# Minibinder changes against a molybdopterin-dependent oxidoreductase

An aspartate in a surface loop, with a tyrosine, a lysine and a phenylalanine nearby, marked the site on this target, a molybdopterin-dependent oxidoreductase from an Actinomycetes bacterium. The 91-residue starting minibinder met that patch with its last two helices and the loop between them, while its first strand paired with the target's final strand. Every structure and binding outcome here was predicted by computation, and none was measured.

Target sequence: MAELRALPATVGFGGWKNSLGNITAPREYRGAALQTLLDLVGGGSAVTVVASDGYRQDLSPDELRGLVATYRPNNGEPTDDIDGAVTPVVAYELRGGAVGQQEGGPLRIAFLSPSADQVTDSWLWVKFVSVIEVR

Starting binder: HRIILGPEKNYSLTREEILLIIAIVEEFRRSRRAFPGVPLEEMLALFRREIEARFSDPDIVEMILSILNNADDSDNNSYKDFLQSQLRPGQ

A model of the two together, with the target as the first chain:
């Protein structure tokens, strides 16, 4: 926990769209970019995100680089009109405070852009992150 | 290479408990589809009461709620392999 906060921080906005079309509007997160973590261990091309409850989610090389589907926050329609790039992070702050248990904290995966202009698929937003396995 | 960011918790579960947890996850998924207007947090609160009636160990209750939270809107069943790994010996 304290070691993550010592790494360069990424601050940005993100939210998600579930398979039913329900949207969680973008909110401001702070975290360590997945790429920063990969650099610390000598690089890698893909990861498996492991949650403390045993849940595992693979992220492809494209997903790790933020090359994921993005949707308009107001209507859920696909969009490529986003200010800046989408950055995957291990988030440790939400709106300036801790990421609470009900929000999937203390650590969760977030997909962030500089403006509140996109949401991504909800399954990317892994909760209760415990381990990152690098391949 | 593994980057350890948080605790890796272990539990001791009977076969009966594992089967009950799997059933609870499937009931949760059905409820989320049946009542799409109910926010995740509200559905988790409803299921907390049900889970607390069935499991006395608060660590197991929180584990189940964490599984529900991550299994929401997902066909990913990796939690089942985890549960099996927590089977109490001889059970």
């Amino acid at each position: 926990m304290a070691e993550l906060r010592a790494l360069p921080a990424t601050v940005g906005f993100g939210g998600w769209k579930n398979s039913l079309g329900n949207i969680t509007a973008p909110r401001e997160y702070r975290g360590a970019a997945l790429q920063t973590l990969l650099d610390l261990v000598g690089g890698g091309s893909a990861v498996t995100v492991v949650a403390s409850d045993g849940y595992r989610q693979d992220l492809s090389p494209d997903e790790l680089r933020g090359l994921v589907a993005t949707y308009r926050p107001n209507n859920g329609e696909p969009t490529d009109d986003i200010d800046g790039a989408v950055t995957p992070v291990v988030a440790y702050e939400l709106r300036g405070g801790a990421v609470g248990q009900q929000e999937g904290g203390p650590l969760r995966i977030a997909f962030l852009s500089p403006s509140a202009d996109q949401v991504t698929d909800s399954w990317l937003w892994v909760k209760f992150v415990s381990v990152i396995e690098v391949r | 290479h593994r980057i350890i960011l948080g605790p890796e918790k272990n539990y001791s579960l009977t076969r009966e408990e594992i089967l009950l947890i799997i059933a609870i996850v499937e009931e949760f998924r059905r409820s989320r589809r049946a009542f799409p207007g109910v926010p995740l947090e509200e559905m988790l609160a409803l299921f907390r009461r049900e889970i607390e009636a069935r499991f006395s160990d608060p660590d197991i209750v929180e584990m189940i709620l964490s599984i529900l939270n991550n299994a929401d809107d997902s066909d990913n069943n990796s939690y089942k392999d985890f549960l099996q790994s927590q089977l109490r010996p001889g059970q």

Each candidate was made from the baseline, the best design up to that point, and compared with it.

## 1. I3→Y and E41→D

The binder's I3, in its first strand, packed against target L37, V41, I132 and V134, while binder E41, in helix 2, had no steady target contact. With I3→Y and E41→D together, the candidate ranked lower and was dropped. Y3 kept those neighbours and added a hydrogen bond to the backbone of target L37, but binder L5 lost target V90. The ring may have crowded the strand, although this pair could not assign the loss to either change.

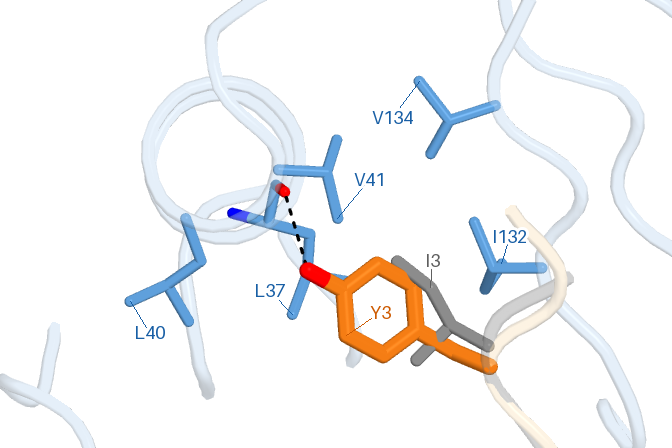
I3→Y beside target L37, L40, V41, I132 and V134, with the old side chain gray, the new one orange and target residues blue. Dashes in these pictures mark polar contacts in a single prediction; the description keeps to bonds found in a majority of the models.

## 2. N69→R

In the binder's helix 3, N69 packed on target K127 and F128 and hydrogen-bonded to K127 through both backbone and side chain. N69→R left computed binding about the same, and the baseline stood. R69 gave up the side-chain bond to K127 but reached target Q102, bonding to its backbone, and binder E41 also came against Q102. The gains and the loss apparently balanced.

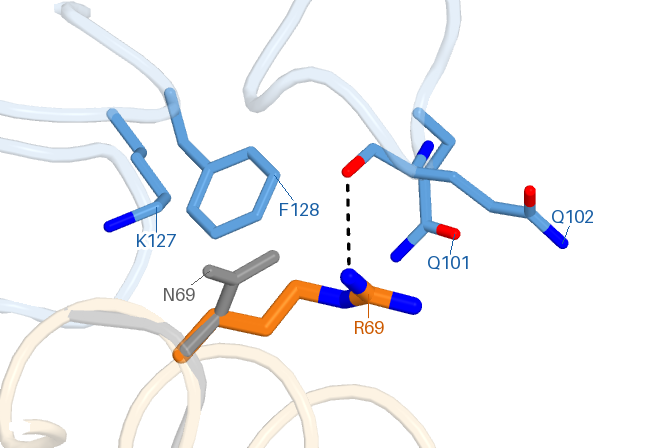
N69→R with target Q101, Q102, K127 and F128.

## 3. G6→M and N69→R

G6→M was paired with N69→R. Binder G6, in the loop after the first strand, touched target S130 only through backbone hydrogen bonds, and N69 lay against target K127 and F128. Computed binding went up, and both changes entered the baseline.

M6 kept the backbone pairing with S130 and packed on target P106, L107 and S130, though binder P7 lost its bond to S130. R69 rested on target Q102 and F128. Since N69→R alone had been neutral, the gain probably came from methionine covering a nonpolar surface that glycine left bare.

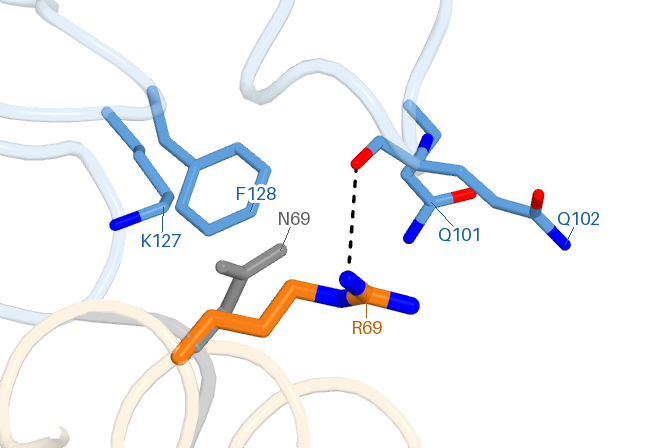
N69→R, one of this candidate's two changes, with target Q101, Q102, K127 and F128.

## 4. N70→Q and N76→I

Binder N70, in helix 3, and N76, in the following loop, both packed on target Y55, and they hydrogen-bonded to the backbones of target K127 and R56 respectively. The candidate carrying N70→Q and N76→I ranked far lower and was discarded. It had no reliable predicted pose. Glutamine moves the amide farther out and isoleucine removes it, so either change could have broken a closely fitted bond.

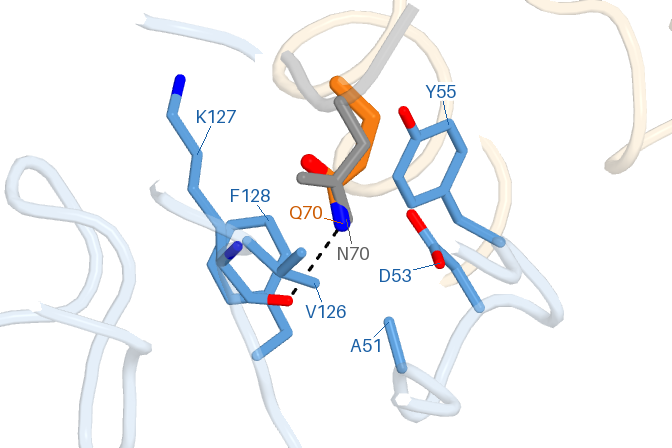
N70→Q among target A51, D53, Y55, V126, K127 and F128.

## 5. H1→S

At the tip of the binder's first strand, H1 touched target V41 and paired with the backbone of target V134. Predicted affinity was higher with H1→S, which joined the baseline. S1 made the same contacts, so they did not explain the gain. A small side chain may simply have fitted the strand's end more easily.

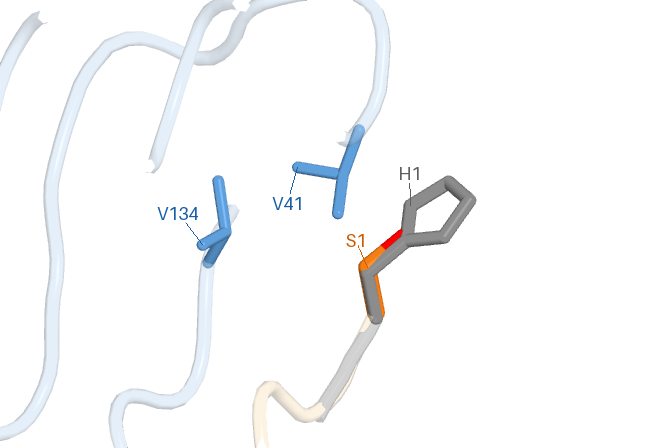
H1→S next to target V41 and V134.

## 6. D73→Y

Binder D73, in the loop after helix 3, lay against target N18 and S19 and hydrogen-bonded to S122 and to both the side chain and backbone of S19. D73→Y sent computed binding sharply down and was not kept. Y73 touched only target L20. Binder N70 gained a bond to target D53, but it lost its hold on target K127, and binder R69 no longer packed there. A compact carboxylate can accept several hydrogen bonds at once, which the bulky ring evidently could not reproduce.

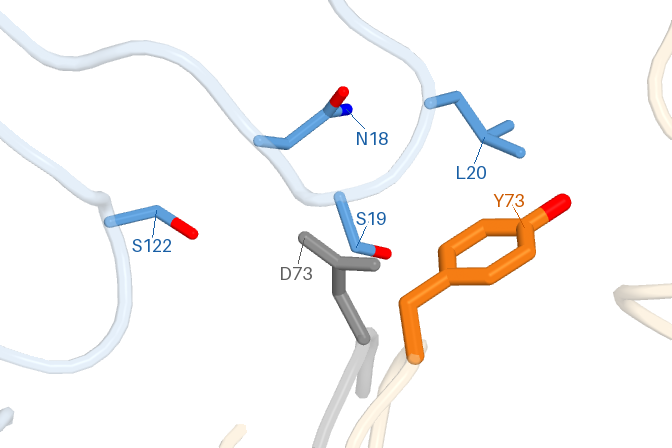
D73→Y near target N18, S19, L20 and S122.

## 7. I3→Y

I3→Y was now made alone, replacing the binder isoleucine that sat among target L37, V41, I132 and V134. Predicted affinity was much lower, and the baseline stayed. No dependable pose emerged. Tyrosine was therefore harmful here without E41→D, probably because it was too large and polar for this aliphatic pocket.

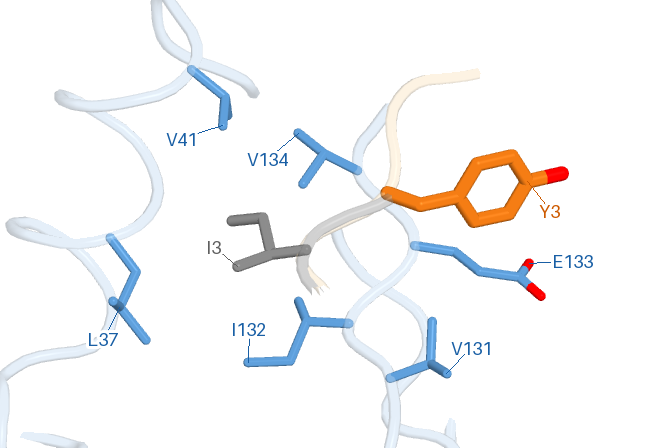
I3→Y with target L37, V41 and V131 through V134.

## 8. L5→S

Just past the binder's first strand, L5 packed on target L4, V90 and L107 and paired with the backbone of target S130. With L5→S, the candidate ranked far lower and was set aside. The prediction could not place the binder with confidence. Serine could in principle keep the backbone bond, so the likely cost was leaving a hydrophobic patch uncovered.

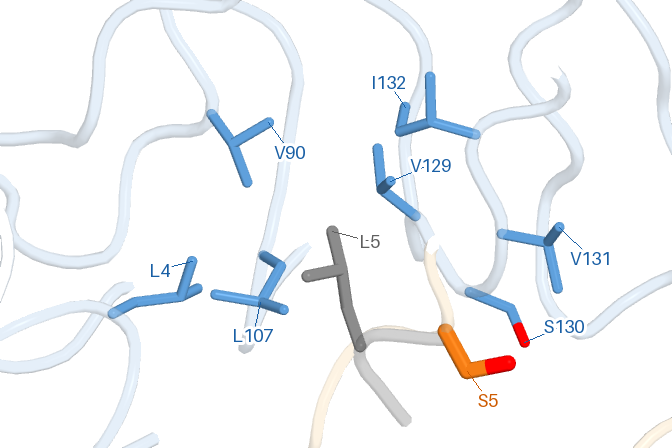
L5→S with target L4, V90, L107 and V129 through I132.

## 9. I67→G and N70→I

I67→G and N70→I both fell in the binder's helix 3. I67 packed on target D53 and bonded to it through its backbone, while N70 contacted target Y55 and K127. Computed binding dropped steeply, and neither change was kept. The pose was too uncertain to interpret. Glycine tends to loosen a helix and isoleucine cannot form asparagine's side-chain bond, but their effects could not be separated.

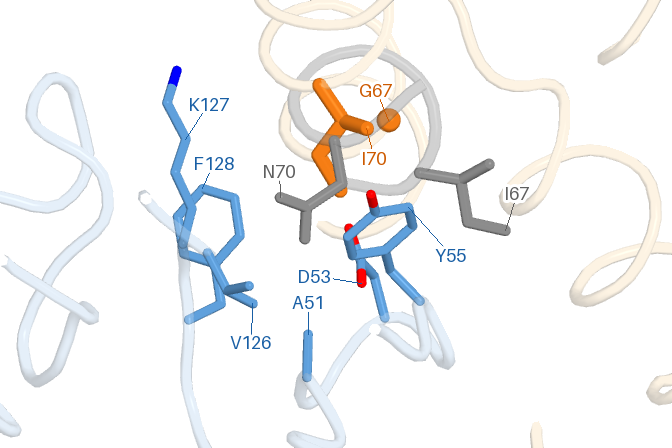
I67→G and N70→I near target A51, D53, Y55, V126, K127 and F128.

## 10. I3→L

I3→L moved the branch point of the binder side chain lying against target L37, V41, I132 and V134. The candidate ranked about level with the baseline, which was retained. L3 packed only on L37 and V41 but preserved the backbone pairing with I132. The pocket seemed to tolerate another aliphatic residue of the same size.

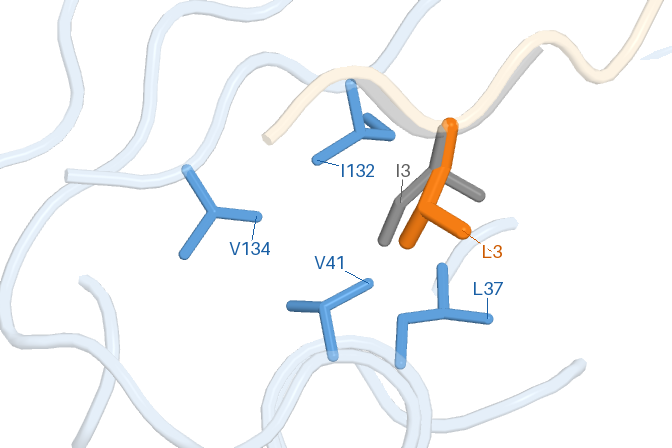
I3→L beside target L37, V41, I132 and V134.

## 11. N70→D

Binder N70 packed on target Y55 and K127, with its amide bonded to the K127 backbone. After N70→D, predicted affinity was far lower, so asparagine stayed. D70 still touched Y55 but lost K127 and placed a negative charge close to target D53. Binder S66 gained a bond to D53, while binder I67 and R69 lost their backbone bonds to D53 and K127. Charge repulsion and the loss of a hydrogen-bond donor probably unsettled this stretch of helix.

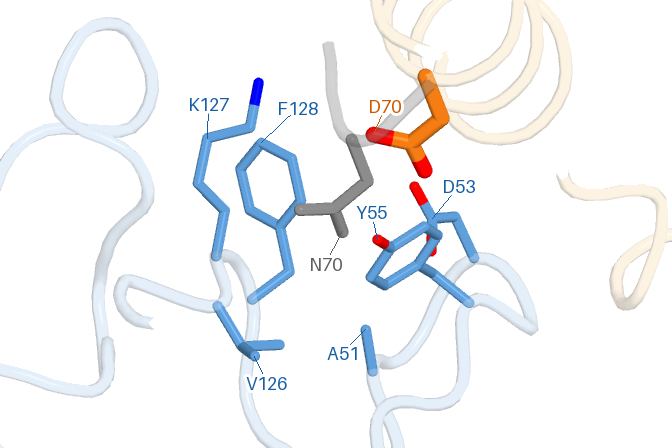
N70→D among target A51, D53, Y55, V126, K127 and F128.

## 12. F82→L

From the binder's helix 4, F82 rested on target D53 and G54. F82→L brought a large fall in computed binding and was rejected. L82 touched the same residues, and binder N70 gained a bond to D53. However, binder I67 lost its bond to D53, and N70's bond and R69's packing at target K127 disappeared. The flat ring may have seated the helices against this loop in a way leucine could not.

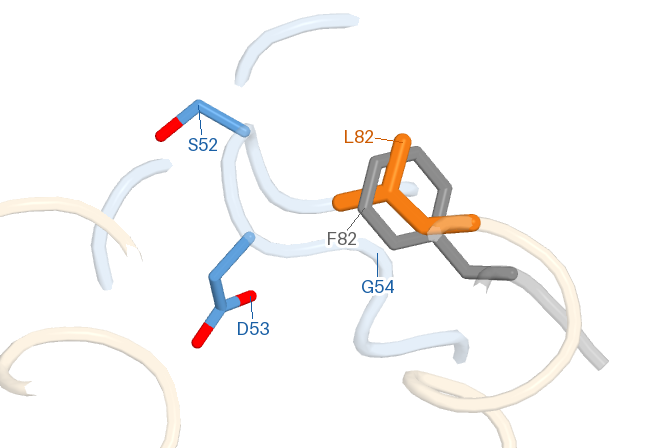
F82→L against target S52, D53 and G54.

## 13. R69→W

In the baseline, binder R69 packed on target K127 and F128 and made a backbone hydrogen bond to K127. The R69→W candidate ranked lower and went no further. W69 spread across target Q101, Q102, E103, K127 and F128, but the backbone bond was lost, as was binder E41's contact with Q102. Both asparagine and arginine had kept that bond, which suggested it was worth more than wider coverage of a largely polar surface.

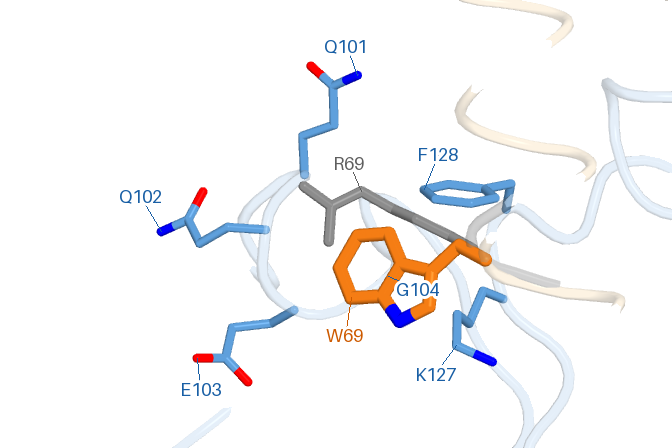
R69→W with target Q101 through G104, K127 and F128.

## 14. R2→Y and F82→R

The binder's R2, in the first strand, packed on target V131 and formed a salt bridge with target E133, while its F82 covered target D53 and G54. Under R2→Y and F82→R, computed binding went far down, and the baseline was unchanged. No convincing pose was found. One change removed a charge pair and the other an aromatic ring, and either might have been responsible.

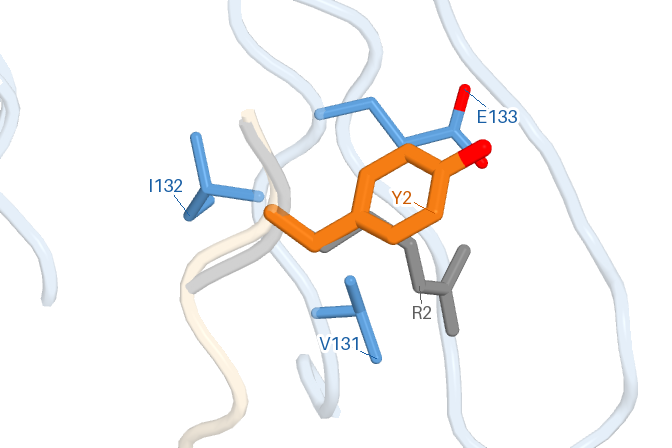
R2→Y, one of this candidate's two changes, beside target V131, I132 and E133.

## 15. I67→M

Binder I67, in helix 3, contacted target D53 through packing and a backbone hydrogen bond. Predicted affinity was much higher with I67→M, and this candidate became the baseline. M67 kept both contacts, and binder N70 gained a bond to D53. That bond had also appeared with D73→Y and F82→L, so it could not explain the gain alone. Unbranched methionine suits a helix better than isoleucine and may have let this one settle without losing its hold on target K127.

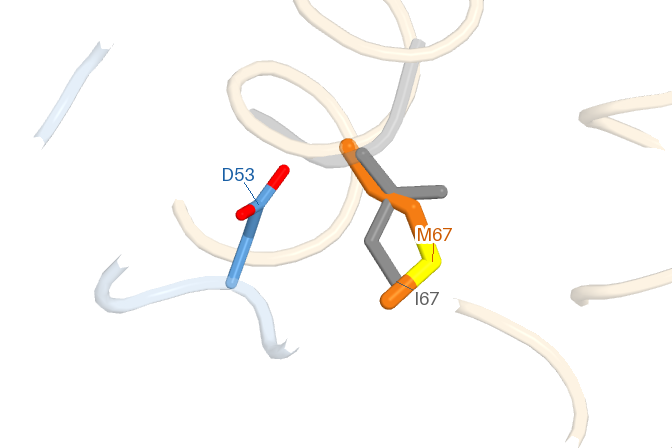
I67→M next to target D53.

## 16. E8→D

In the loop after the binder's first strand, E8 lay against target V131. E8→D lowered computed binding and was not adopted. D8 hardly reached V131. Because the charge was the same, the loss probably came from shortening the side chain that had rested on the valine.

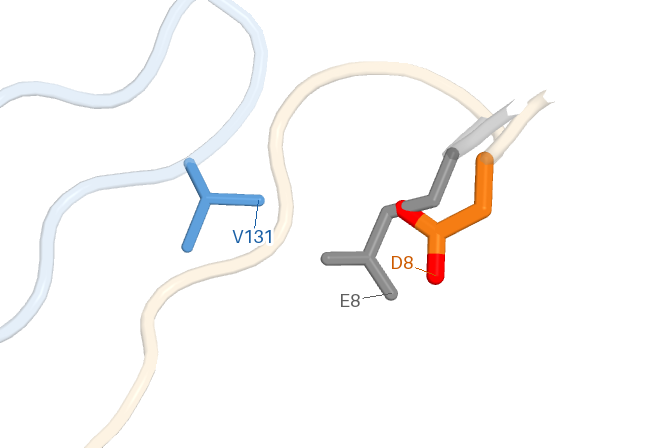
E8→D next to target V131.

## 17. N76→Q

Binder N76, in the loop before helix 4, packed on target Y55 and hydrogen-bonded to target Q57 and the backbone of target R56. The N76→Q candidate ranked much lower and was dropped. Its pose could not be predicted reliably. Glutamine offers the same amide one carbon farther out, so these bonds likely depended on asparagine's exact reach.

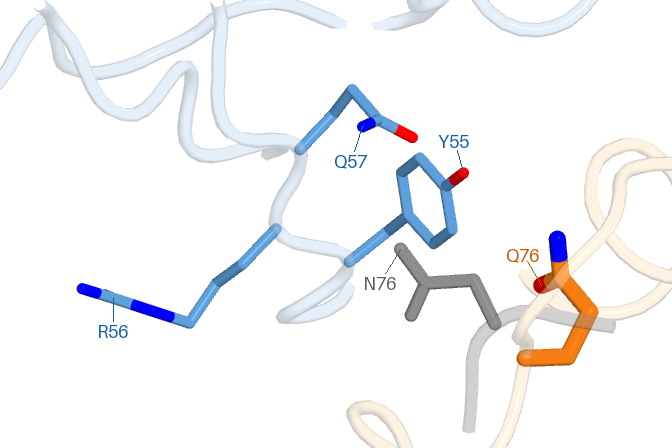
N76→Q along target Y55, R56 and Q57.

## 18. I3→L

I3→L was tried on the baseline that now carried M67, where binder I3 still packed on target L37, V41, I132 and V134. Predicted affinity was essentially unchanged, and isoleucine remained. L3 kept L37, V41 and I132, including the backbone pairing, but missed V134. Leucine again appeared to fit without offering an advantage.

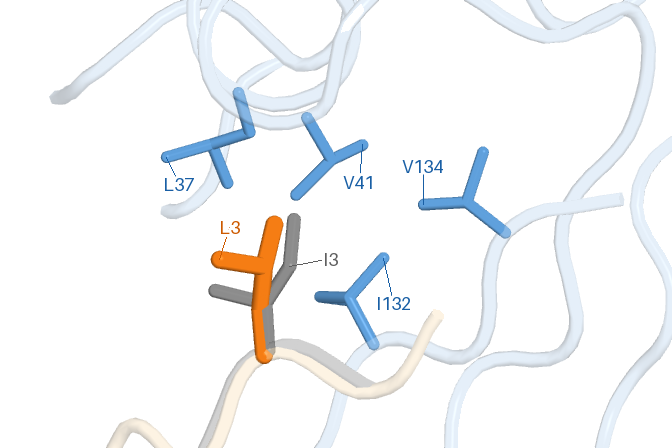
I3→L with target L37, V41, I132 and V134.

## The resulting design

The best design was candidate 15, carrying H1→S, G6→M, I67→M and N69→R. It ranked far higher than the starting binder, and its interface was predicted with confidence.

Final binder: SRIILMPEKNYSLTREEILLIIAIVEEFRRSRRAFPGVPLEEMLALFRREIEARFSDPDIVEMILSMLRNADDSDNNSYKDFLQSQLRPGQ

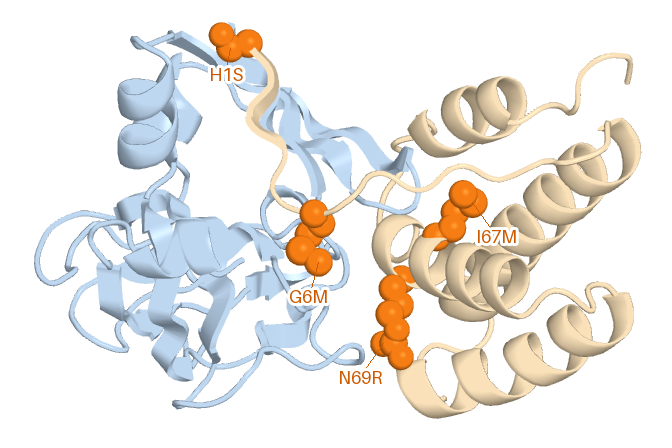
The whole final complex, with the target pale blue, the binder pale orange and side chains that differ from the start as orange spheres.

## What the target wanted

Along the target's final strand, the predictions favored backbone pairing supported by nonpolar side chains. Binder position 3 took isoleucine or leucine against target L37 and V41, position 5 preferred leucine against target L4, V90 and L107, and methionine at 6 probably helped by covering target P106 and L107. Serine did better than histidine at binder position 1, and glutamate better than aspartate at 8. Binder R2 kept its salt bridge to target E133 but was never changed alone.

Around target D53, Y55 and K127, the predictions favored methionine at binder position 67, phenylalanine at 82 and short polar residues with the right reach: asparagine at 70 and 76, and aspartate at 73 facing target S19 and S122. Position 69 accepted asparagine or arginine, both of which kept the backbone bond to K127.

The predictions argued against tyrosine at binder positions 3 and 73, tryptophan at 69, serine at 5, leucine at 82, a longer amide at 76, and a negative charge at 70 beside target D53.